The target was the DUF2175 domain-containing protein from Acidiplasma.

Target sequence: MEYNCYLCNKTIKTGEKFTFTKEGSVHLDCFISNKRKSLDEGRLEYLRTLSLILDYELTYLIQLLSLRTDDKESQELVRKRITAIEKESGETTNLIYNL

Starting nanobody, numbered sequentially along the chain: QVQLVESGGGVVQPGRSLRLSCAASGFEISDFPTGWYRQAPGKQRELVAYITPNGAVTRYADSVKGRFTISRDNSKNTMYLQMNSLKPEDTAVYYCARFTMLGPDDLYWGQGTQVTVSS

A model of the two together, with the target as the first chain:
Amino acid sequence: MEYNCYLCNKTIKTGEKFTFTKEGSVHLDCFISNKRKSLDEGRLEYLRTLSLILDYELTYLIQLLSLRTDDKESQELVRKRITAIEKESGETTNLIYNL
Amino acid sequence: QVQLVESGGGVVQPGRSLRLSCAASGFEISDFPTGWYRQAPGKQRELVAYITPNGAVTRYADSVKGRFTISRDNSKNTMYLQMNSLKPEDTAVYYCARFTMLGPDDLYWGQGTQVTVSS
């Protein structure tokens, strides 16, 4: 329910690439592989582009998590960036989900 | 900045109802999964109810199924927990939470609101 991948049924660990759909938590690789199976050949390049964008967005999120600082202004900047990129990756996820 | 502020807790008799509210700011509640947790004295914090970003899927702990309902009003950026048929074992501090794409160690929490069910 909380942080299990709904496709492979394994726990999602901190540092793994994952996203949220209306079905719950899902690993990036599971999500893309599953969508590829149901998509016609004419849409595969679009899926590849979206999956690369999502991969970059999730990679950025993971890198932002690794930033550690005692400076309060820097902490707030990092927090704002995390919130913003969570929103962007959610939008990319929805585009993929609705293909 | 992300903020979550709970309200609506109190002391009630068994069998009564309460409605908790969670006012969110710094993010849109329709963009993230959110939920309610509770922590009874001497126990670990546990997930009570969960709602997906689009509101299409809700899930509940077995101990509250059929009695509690999570909902939200996106225009007020507020999430709710309707708690019916309250029991003494529902006594706890209730927290609203926003899930994150950073994983299970990095949720945003409110300050909590006390619910006490006793005669």
């Amino acid at each position: 329910m909380e942080y299990n991948c709904y496709l492979c049924n394994k726990t999602i660990k901190t540092g793994e690439k994952f996203t949220f759909t209306k079905e719950g938590s899902v690993h990036l690789d599971c999500f893309i592989s599953n969508k590829r199976k149901s998509l016609d050949e004419g849409r595969l390049e679009y899926l590849r582009t979206l999956s690369l964008i999502l991969d970059y967005e999730l990679t950025y999120l993971i890198q932002l998590l690794s930033l550690r600082t005692d400076d309060k202004e820097s902490q707030e900047l990092v927090r704002k960036r995390i919130t913003a990129i969570e929103k962007e990756s959610g939008e990319t996820t929805n585009l993929i989900y609705n293909l | 900045q992300v903020q979550l502020v709970e309200s609506g807790g109190g002391v009630v008799q068994p069998g009564r109802s309460l409605r908790l509210s969670c006012a969110a700011s710094g993010f849109e509640i329709s963009d993230f999964p959110t939920g309610w947790y509770r922590q009874a004295p001497g126990k670990q914090r546990e997930l009570v109810a969960y709602i997906t970003p689009n509101g299409a899927v809700t899930r509940y702990a077995d101990s509250v199924k059929g009695r509690f309902t999570i909902s939200r009003d996106n225009s007020k950026n507020t999430m709710y927990l309707q708690m019916n048929s309250l029991k003494p074992e529902d006594t706890a501090v209730y927290y609203c939470a926003r899930f994150t794409m950073l994983g299970p160690d990095d949720l945003y929490w409110g300050q909590g609101t006390q619910v006490t069910v006793s005669s």

All structures and effects on binding described here were computed, not measured.

The first variant, Thr100Ser/Leu102Gly, changed the nanobody's CDR3, where Thr100 made a backbone hydrogen bond to target Tyr3 and Leu102 lay against target Leu61, Leu65 and Ile82. Predicted affinity fell, so the starting design remained the parent. Ser100 kept the backbone bond, but Gly102 only grazed the target. Binder Asp105 also lost its hydrogen bond to target Thr14, while binder Pro104 gained contact with target Met1 and Glu2. In this combination, the new contacts may not have made up for those lost.

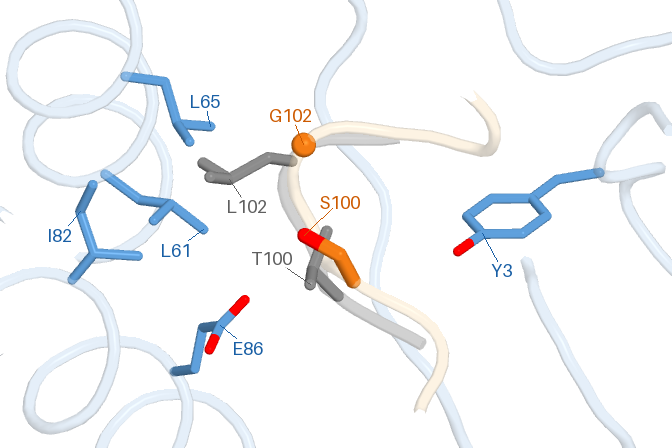
Thr100Ser/Leu102Gly near target Tyr3, Leu61, Leu65 and Ile82, with old side chains gray, new ones orange and target residues blue. These views use one predicted model apiece and draw its polar contacts as dashes; the text counts only contacts that most of the models share.

Met101Leu/Leu102Gly paired the same glycine with a replacement of Met101, which touched target Thr19, Phe20, Leu61, Glu86 and Ser89. This variant outperformed the parent in silico and took its place. Leu101 kept a backbone hydrogen bond to target Glu86 and most of the packing, trading Ser89 for Phe18. Since both variants contained Gly102, the leucine was the likelier source of the gain, perhaps because a branched, less flexible side chain suited this largely hydrophobic pocket.

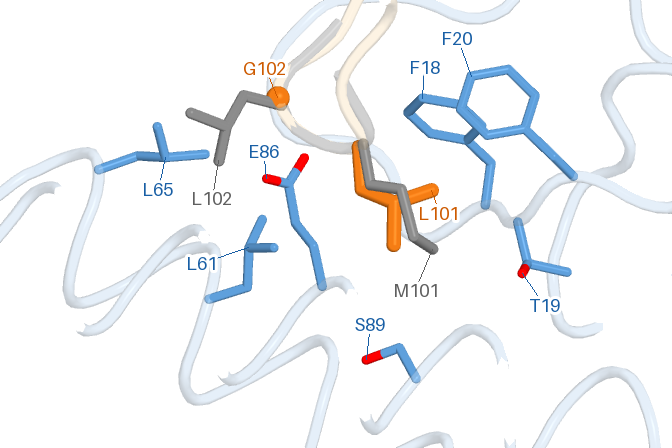
Met101Leu/Leu102Gly among target Phe18, Thr19, Phe20, Leu61, Leu65 and Glu86.

Phe32His/Val57Gly altered a CDR1 ring resting on target Thr83 and Glu86 and a CDR2 valine that brushed target Lys22. Predicted affinity dropped sharply, and the complex could not be modelled with confidence. The smaller, more polar histidine may have been a poor substitute for the phenyl ring, though its effect was not isolated.

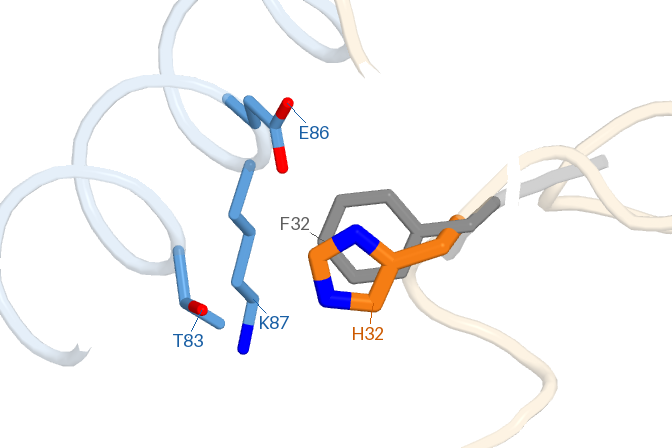
Phe32His beside target Thr83, Glu86 and Lys87.

In CDR2, Thr52Val/Asn54Phe replaced two neighbours of target Lys22, which Thr52 leaned on and Asn54 scarcely reached. The pair was predicted to weaken binding greatly. Val52 made only light contact, while Phe54 settled against target Thr21, Lys22 and Asn94. Elsewhere, binder Tyr37 met target Met1, and binder Thr100 lost its bond to target Tyr3. Those distant changes suggested that accommodating the ring here shifted the nanobody.

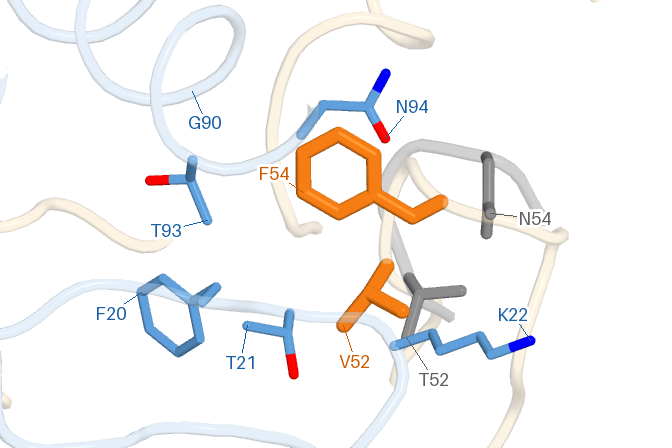
Thr52Val/Asn54Phe with target Thr21, Lys22, Gly90 and Asn94.

Tyr50His/Phe99Met/Pro104Arg came next. In the parent, Tyr50 skimmed target Phe20, Phe99 covered target Glu2 and Tyr3, and Pro104 also sat against Tyr3. The variant badly underperformed in silico and gave no reliable pose. Disturbing two nonpolar contacts around the same tyrosine, one with a long charged side chain, was a plausible cause.

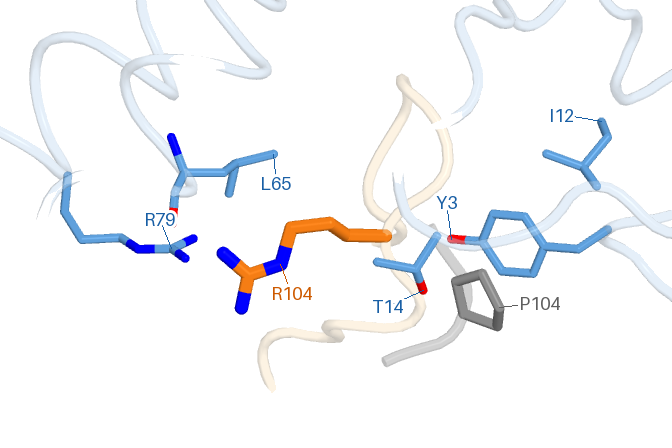
Pro104Arg laid onto the parent's pose, near target Tyr3, Ile12, Thr14, Leu65 and Arg79.

Asn54Phe/Thr100Ser recombined two earlier replacements, at the asparagine near target Lys22 and the threonine bonded to target Tyr3. Predicted affinity fell steeply. Phe54 packed only against target Asn94, Ser100 hydrogen-bonded to target Glu86 in place of Tyr3, and binder Tyr37 again reached target Met1. These contacts did not explain so large a loss.

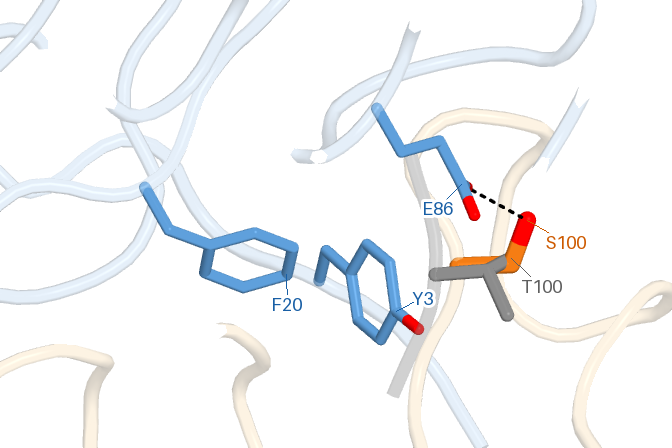
Thr100Ser with target Tyr3, Phe20 and Glu86.

Gly26Asn/Pro33Thr/Arg59Tyr involved a glycine at the edge of target Thr83, a proline against target Phe20 and an arginine hydrogen-bonded to the backbone of target Glu23. Binding was predicted to be much weaker, and no trustworthy pose emerged. Tyrosine may have been unable to reproduce the arginine's bond, but any of the three replacements could have contributed.

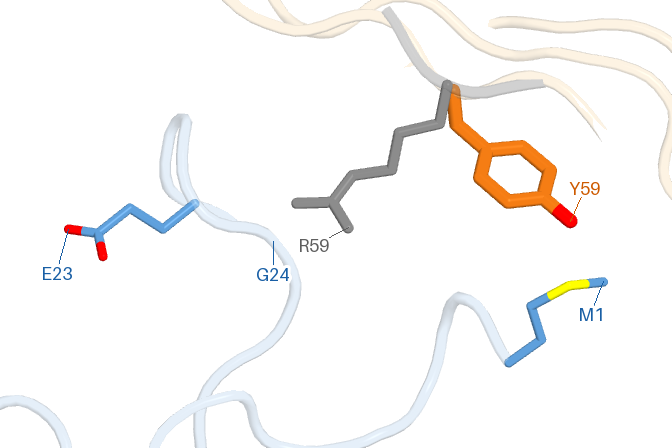
Arg59Tyr superimposed on the parent's pose, by target Met1, Glu23 and Gly24.

Pro33Thr/Thr100Ser/Leu107Asn changed the proline on target Phe20 along with two CDR3 residues contacting target Tyr3. Predicted affinity rose, and all three replacements were carried forward. Thr33 still lay against Phe20, Ser100 bonded to target Glu86, and Asn107 only brushed Tyr3. Binder Tyr37 now hydrogen-bonded to Tyr3, and binder Tyr50 packed against target Phe20 and Gly24. Against that, binder Arg98 lost its salt bridge to Glu86, and binder Leu101 lost its packing with target Phe18 and Leu61. The benefit probably came from this broader resettling and could not be assigned to one replacement.

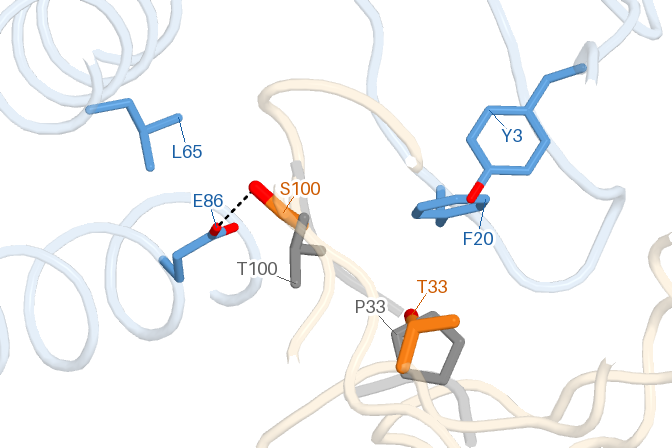
Pro33Thr/Thr100Ser alongside target Tyr3, Phe20, Leu65 and Glu86.

On the new parent, Phe32Gln/Phe99Asp exchanged two aromatic residues, the first lying across target Thr83, Glu86 and Lys87 and the second on target Phe20. This variant underperformed by a wide margin in silico, with no dependable pose. Both sites likely needed a broad nonpolar surface, and burying aspartate against a phenyl ring is generally costly.

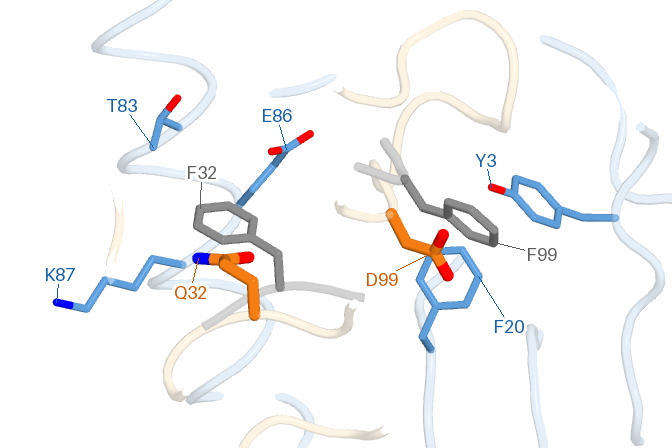
Phe32Gln/Phe99Asp near target Phe20, Thr83, Glu86 and Lys87.

Asp31Glu/Phe99Lys/Ser100Asn affected, respectively, a salt bridge to target Lys87, the ring contact with target Phe20 and a hydrogen bond to target Glu86. Predicted affinity plunged, and the binding mode was uncertain. Glutamate preserved the charge at position 31, so placing lysine beside Phe20 seemed the more suspect change.

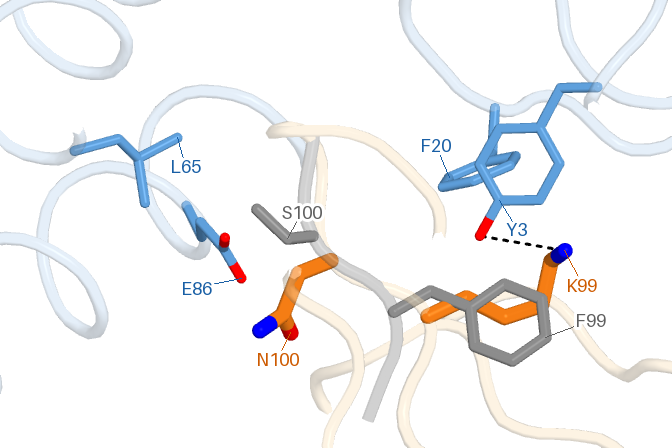
Phe99Lys/Ser100Asn with target Tyr3, Phe20, Leu65 and Glu86.

Ser100Lys/Gly102Trp/Pro104Ile enlarged three CDR3 residues. The serine had bonded to target Glu86, the glycine had skirted target Phe18, Leu61 and Leu65, and the proline had rested on target Met1 and Tyr3. The set was predicted to weaken binding severely, and the nanobody could not be placed reliably. The loop may have lacked room for so much bulk, or relied on glycine and proline for its shape.

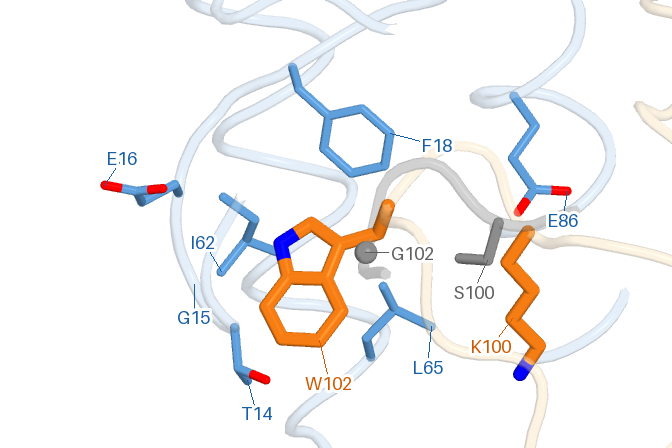
Ser100Lys/Gly102Trp near target Thr14, Phe18, Ile62, Leu65 and Glu86.

Thr58Lys/Leu101Ile replaced a threonine touching target Lys22 and the leucine nestled among target Thr19, Phe20 and Leu58. A large fall in predicted affinity followed, without a convincing pose. Charge repulsion between the two lysines was one possible reason. Another was that isoleucine, which branches closer to the backbone than leucine, fitted the pocket poorly.

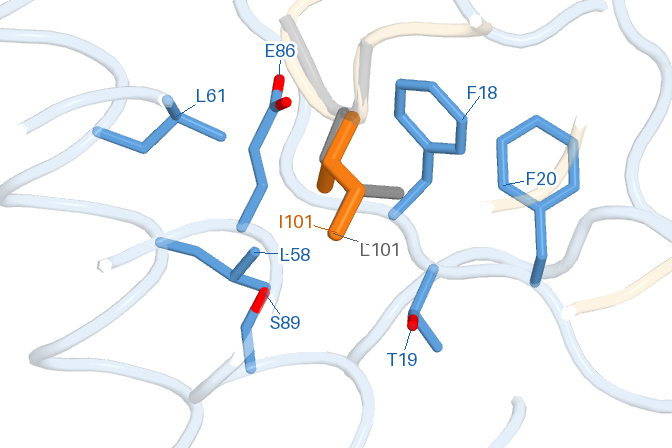
Leu101Ile among target Phe18, Thr19, Phe20, Leu58 and Glu86.

Asp31Glu/Arg98Tyr/Ser100Lys changed the binder's polar partners for target Lys87, Thr83 and Glu86, respectively. It greatly underperformed the parent in silico and left the pose unresolved. Glu31 and Lys100 both complemented the nearby target charges, so side-chain length and geometry may have mattered more along this helix, although the loss of Arg98 could also have been responsible.

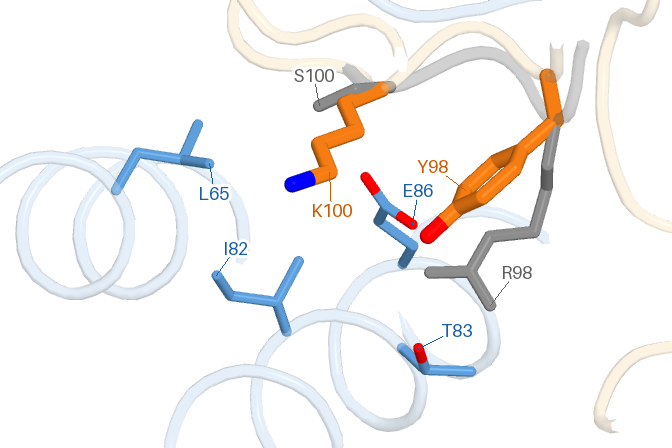
Arg98Tyr/Ser100Lys beside target Leu65, Ile82, Thr83 and Glu86.

Asp31Gln/Phe32Asp altered the aspartate paired with target Lys87 and the adjacent ring on target Thr83, Glu86 and Lys87. Predicted binding weakened markedly. Neither new residue held a steady contact, and binder Arg98 lost its hydrogen bond to Thr83, though binder Val57 picked up target Glu23. CDR1 had apparently lost its hold on the helix, and Asp32 may also have been repelled by Glu86.

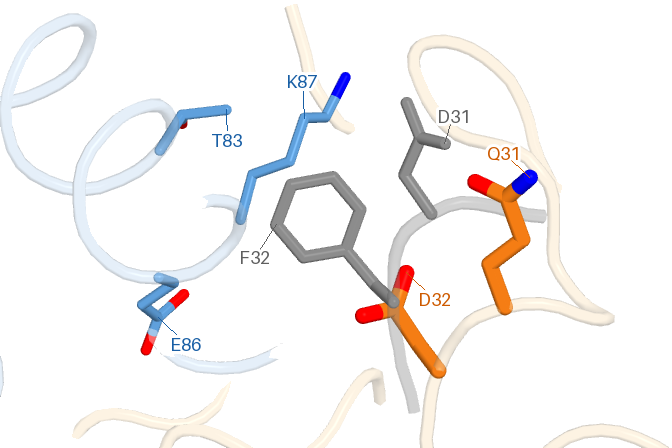
Asp31Gln/Phe32Asp with target Thr83, Glu86 and Lys87.

Thr52Ile/Ser100Thr/Gly103Ala added a little bulk to a threonine close to target Thr21 and Lys22, the serine bonded to target Glu86 and a glycine just reaching target Phe18. Predicted affinity was far lower, and there was no reliable structure to explain why. Earlier parents had accommodated Thr100, which cast some suspicion on the other two replacements.

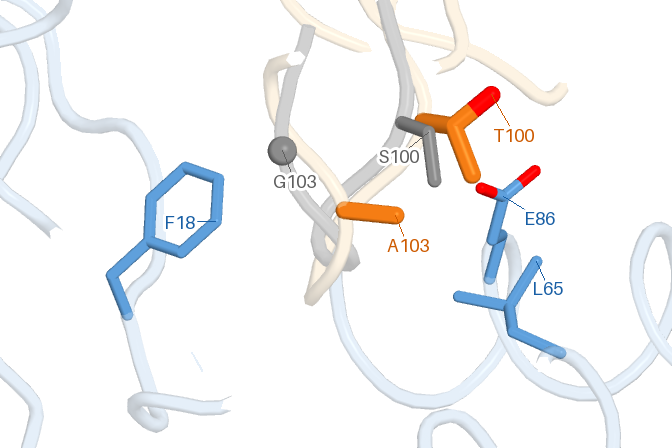
Ser100Thr/Gly103Ala near target Phe18, Leu65 and Glu86.

Asp106Asn/Asn107Arg changed an aspartate lying against target Leu65 and an asparagine in faint contact with target Tyr3. The variant underperformed in silico. Asn106 stayed on Leu65, while Arg107 hardly engaged target Met1 and Tyr3. Binder Val57 and Arg59 gained contacts around target Lys22 and Glu23, but binder Tyr37 and Tyr50 lost hydrogen bonds and binder Phe32 slipped off target Lys87. The interface seemed to have shifted at a net cost.

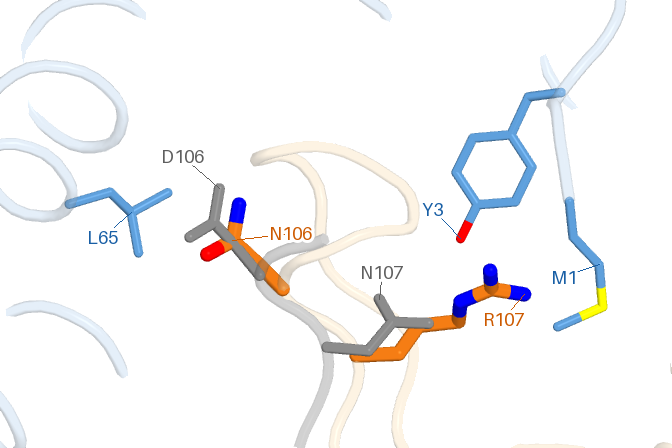
Asp106Asn/Asn107Arg with target Met1, Tyr3 and Leu65.

Thr52Val/Pro53Ala/Asn54Phe rewrote a stretch of CDR2 where Thr52 and Asn54 lightly touched the target's Thr21–Lys22 loop and Pro53 had no stable contact. It was predicted to strengthen binding and became the parent. Val52 packed against target Thr21, Ala53 grazed target Gly90, and Phe54 lay on the target helix at Lys87, Gly90 and Glu91. Binder Val57, Arg59 and Leu101 gained contacts too. A helical glycine leaves a flat patch that a ring can cover, and removing the proline may have let Phe54 reach it, unlike in the earlier Phe54 variants. However, the parent had also changed since those were tried.

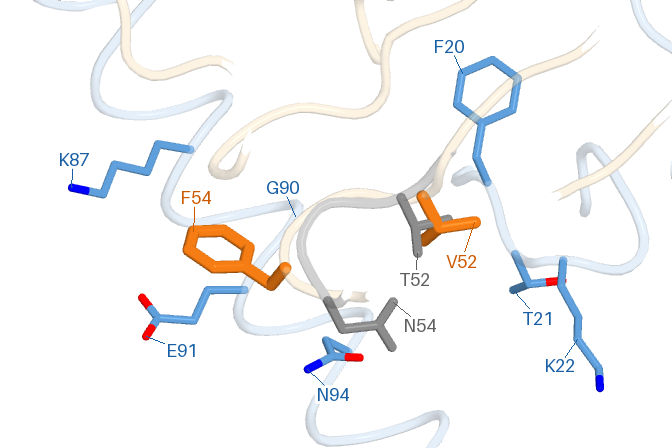
Thr52Val/Asn54Phe with the previous binder laid onto the new pose, near target Thr21, Lys22, Lys87, Gly90 and Glu91.

Val57Gly/Asp106Asn removed a side chain resting on target Lys22 and neutralised the one against target Leu65. Predicted affinity increased, and both replacements were kept. Gly57 made little contact, but binder Val52 now packed against Lys22, and Asn106 remained on Leu65. A neutral amide is probably easier to hold against leucine than a carboxylate. Neither replacement was isolated, but the result pointed to Arg107 as the likelier liability in Asp106Asn/Asn107Arg.

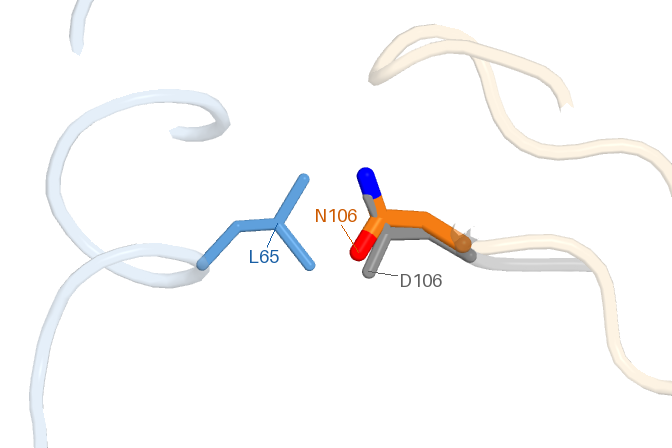
Asp106Asn beside target Leu65.

That variant was the best overall, with a confidently modelled interface and much higher predicted affinity than the start. It carried Pro33Thr/Thr52Val/Pro53Ala/Asn54Phe/Val57Gly/Thr100Ser/Met101Leu/Leu102Gly/Asp106Asn/Leu107Asn.

Final sequence: QVQLVESGGGVVQPGRSLRLSCAASGFEISDFTTGWYRQAPGKQRELVAYIVAFGAGTRYADSVKGRFTISRDNSKNTMYLQMNSLKPEDTAVYYCARFSLGGPDNNYWGQGTQVTVSS

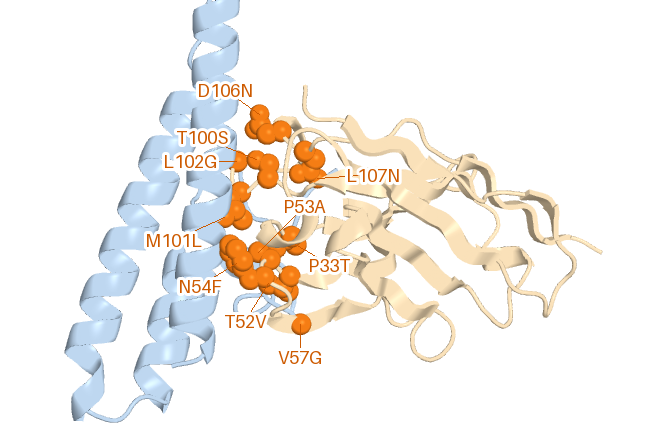
The final complex, with the target pale blue, the binder pale orange and side chains that differ from the start as orange spheres.

Against this target, the predictions favored nonpolar anchors on two surfaces. Around target Phe20, they preferred an aromatic residue at binder position 99 and leucine at 101. Along the target helix from Thr83 to Glu91, they preferred phenylalanine at binder positions 32 and 54, the latter only in company with Val52 and Ala53. Polar contacts surrounded these anchors, with binder Asp31, Arg98 and Ser100 meeting target Lys87, Thr83 and Glu86, and binder Arg59 bonding to the backbone of target Glu23. The rest of the favored CDR3 had compact side chains: glycines at 102 and 103, Pro104 on target Met1 and Tyr3, Asn106 on target Leu65, and Asn107 hydrogen-bonded to target Tyr3.

The predictions disfavored variants with polar or charged residues at binder positions 32 or 99, extra bulk across the CDR3 tip, or new lysines and arginines in that loop. Because every variant combined replacements, these preferences applied to combinations, and several replacements in the final design had underperformed in silico with other partners.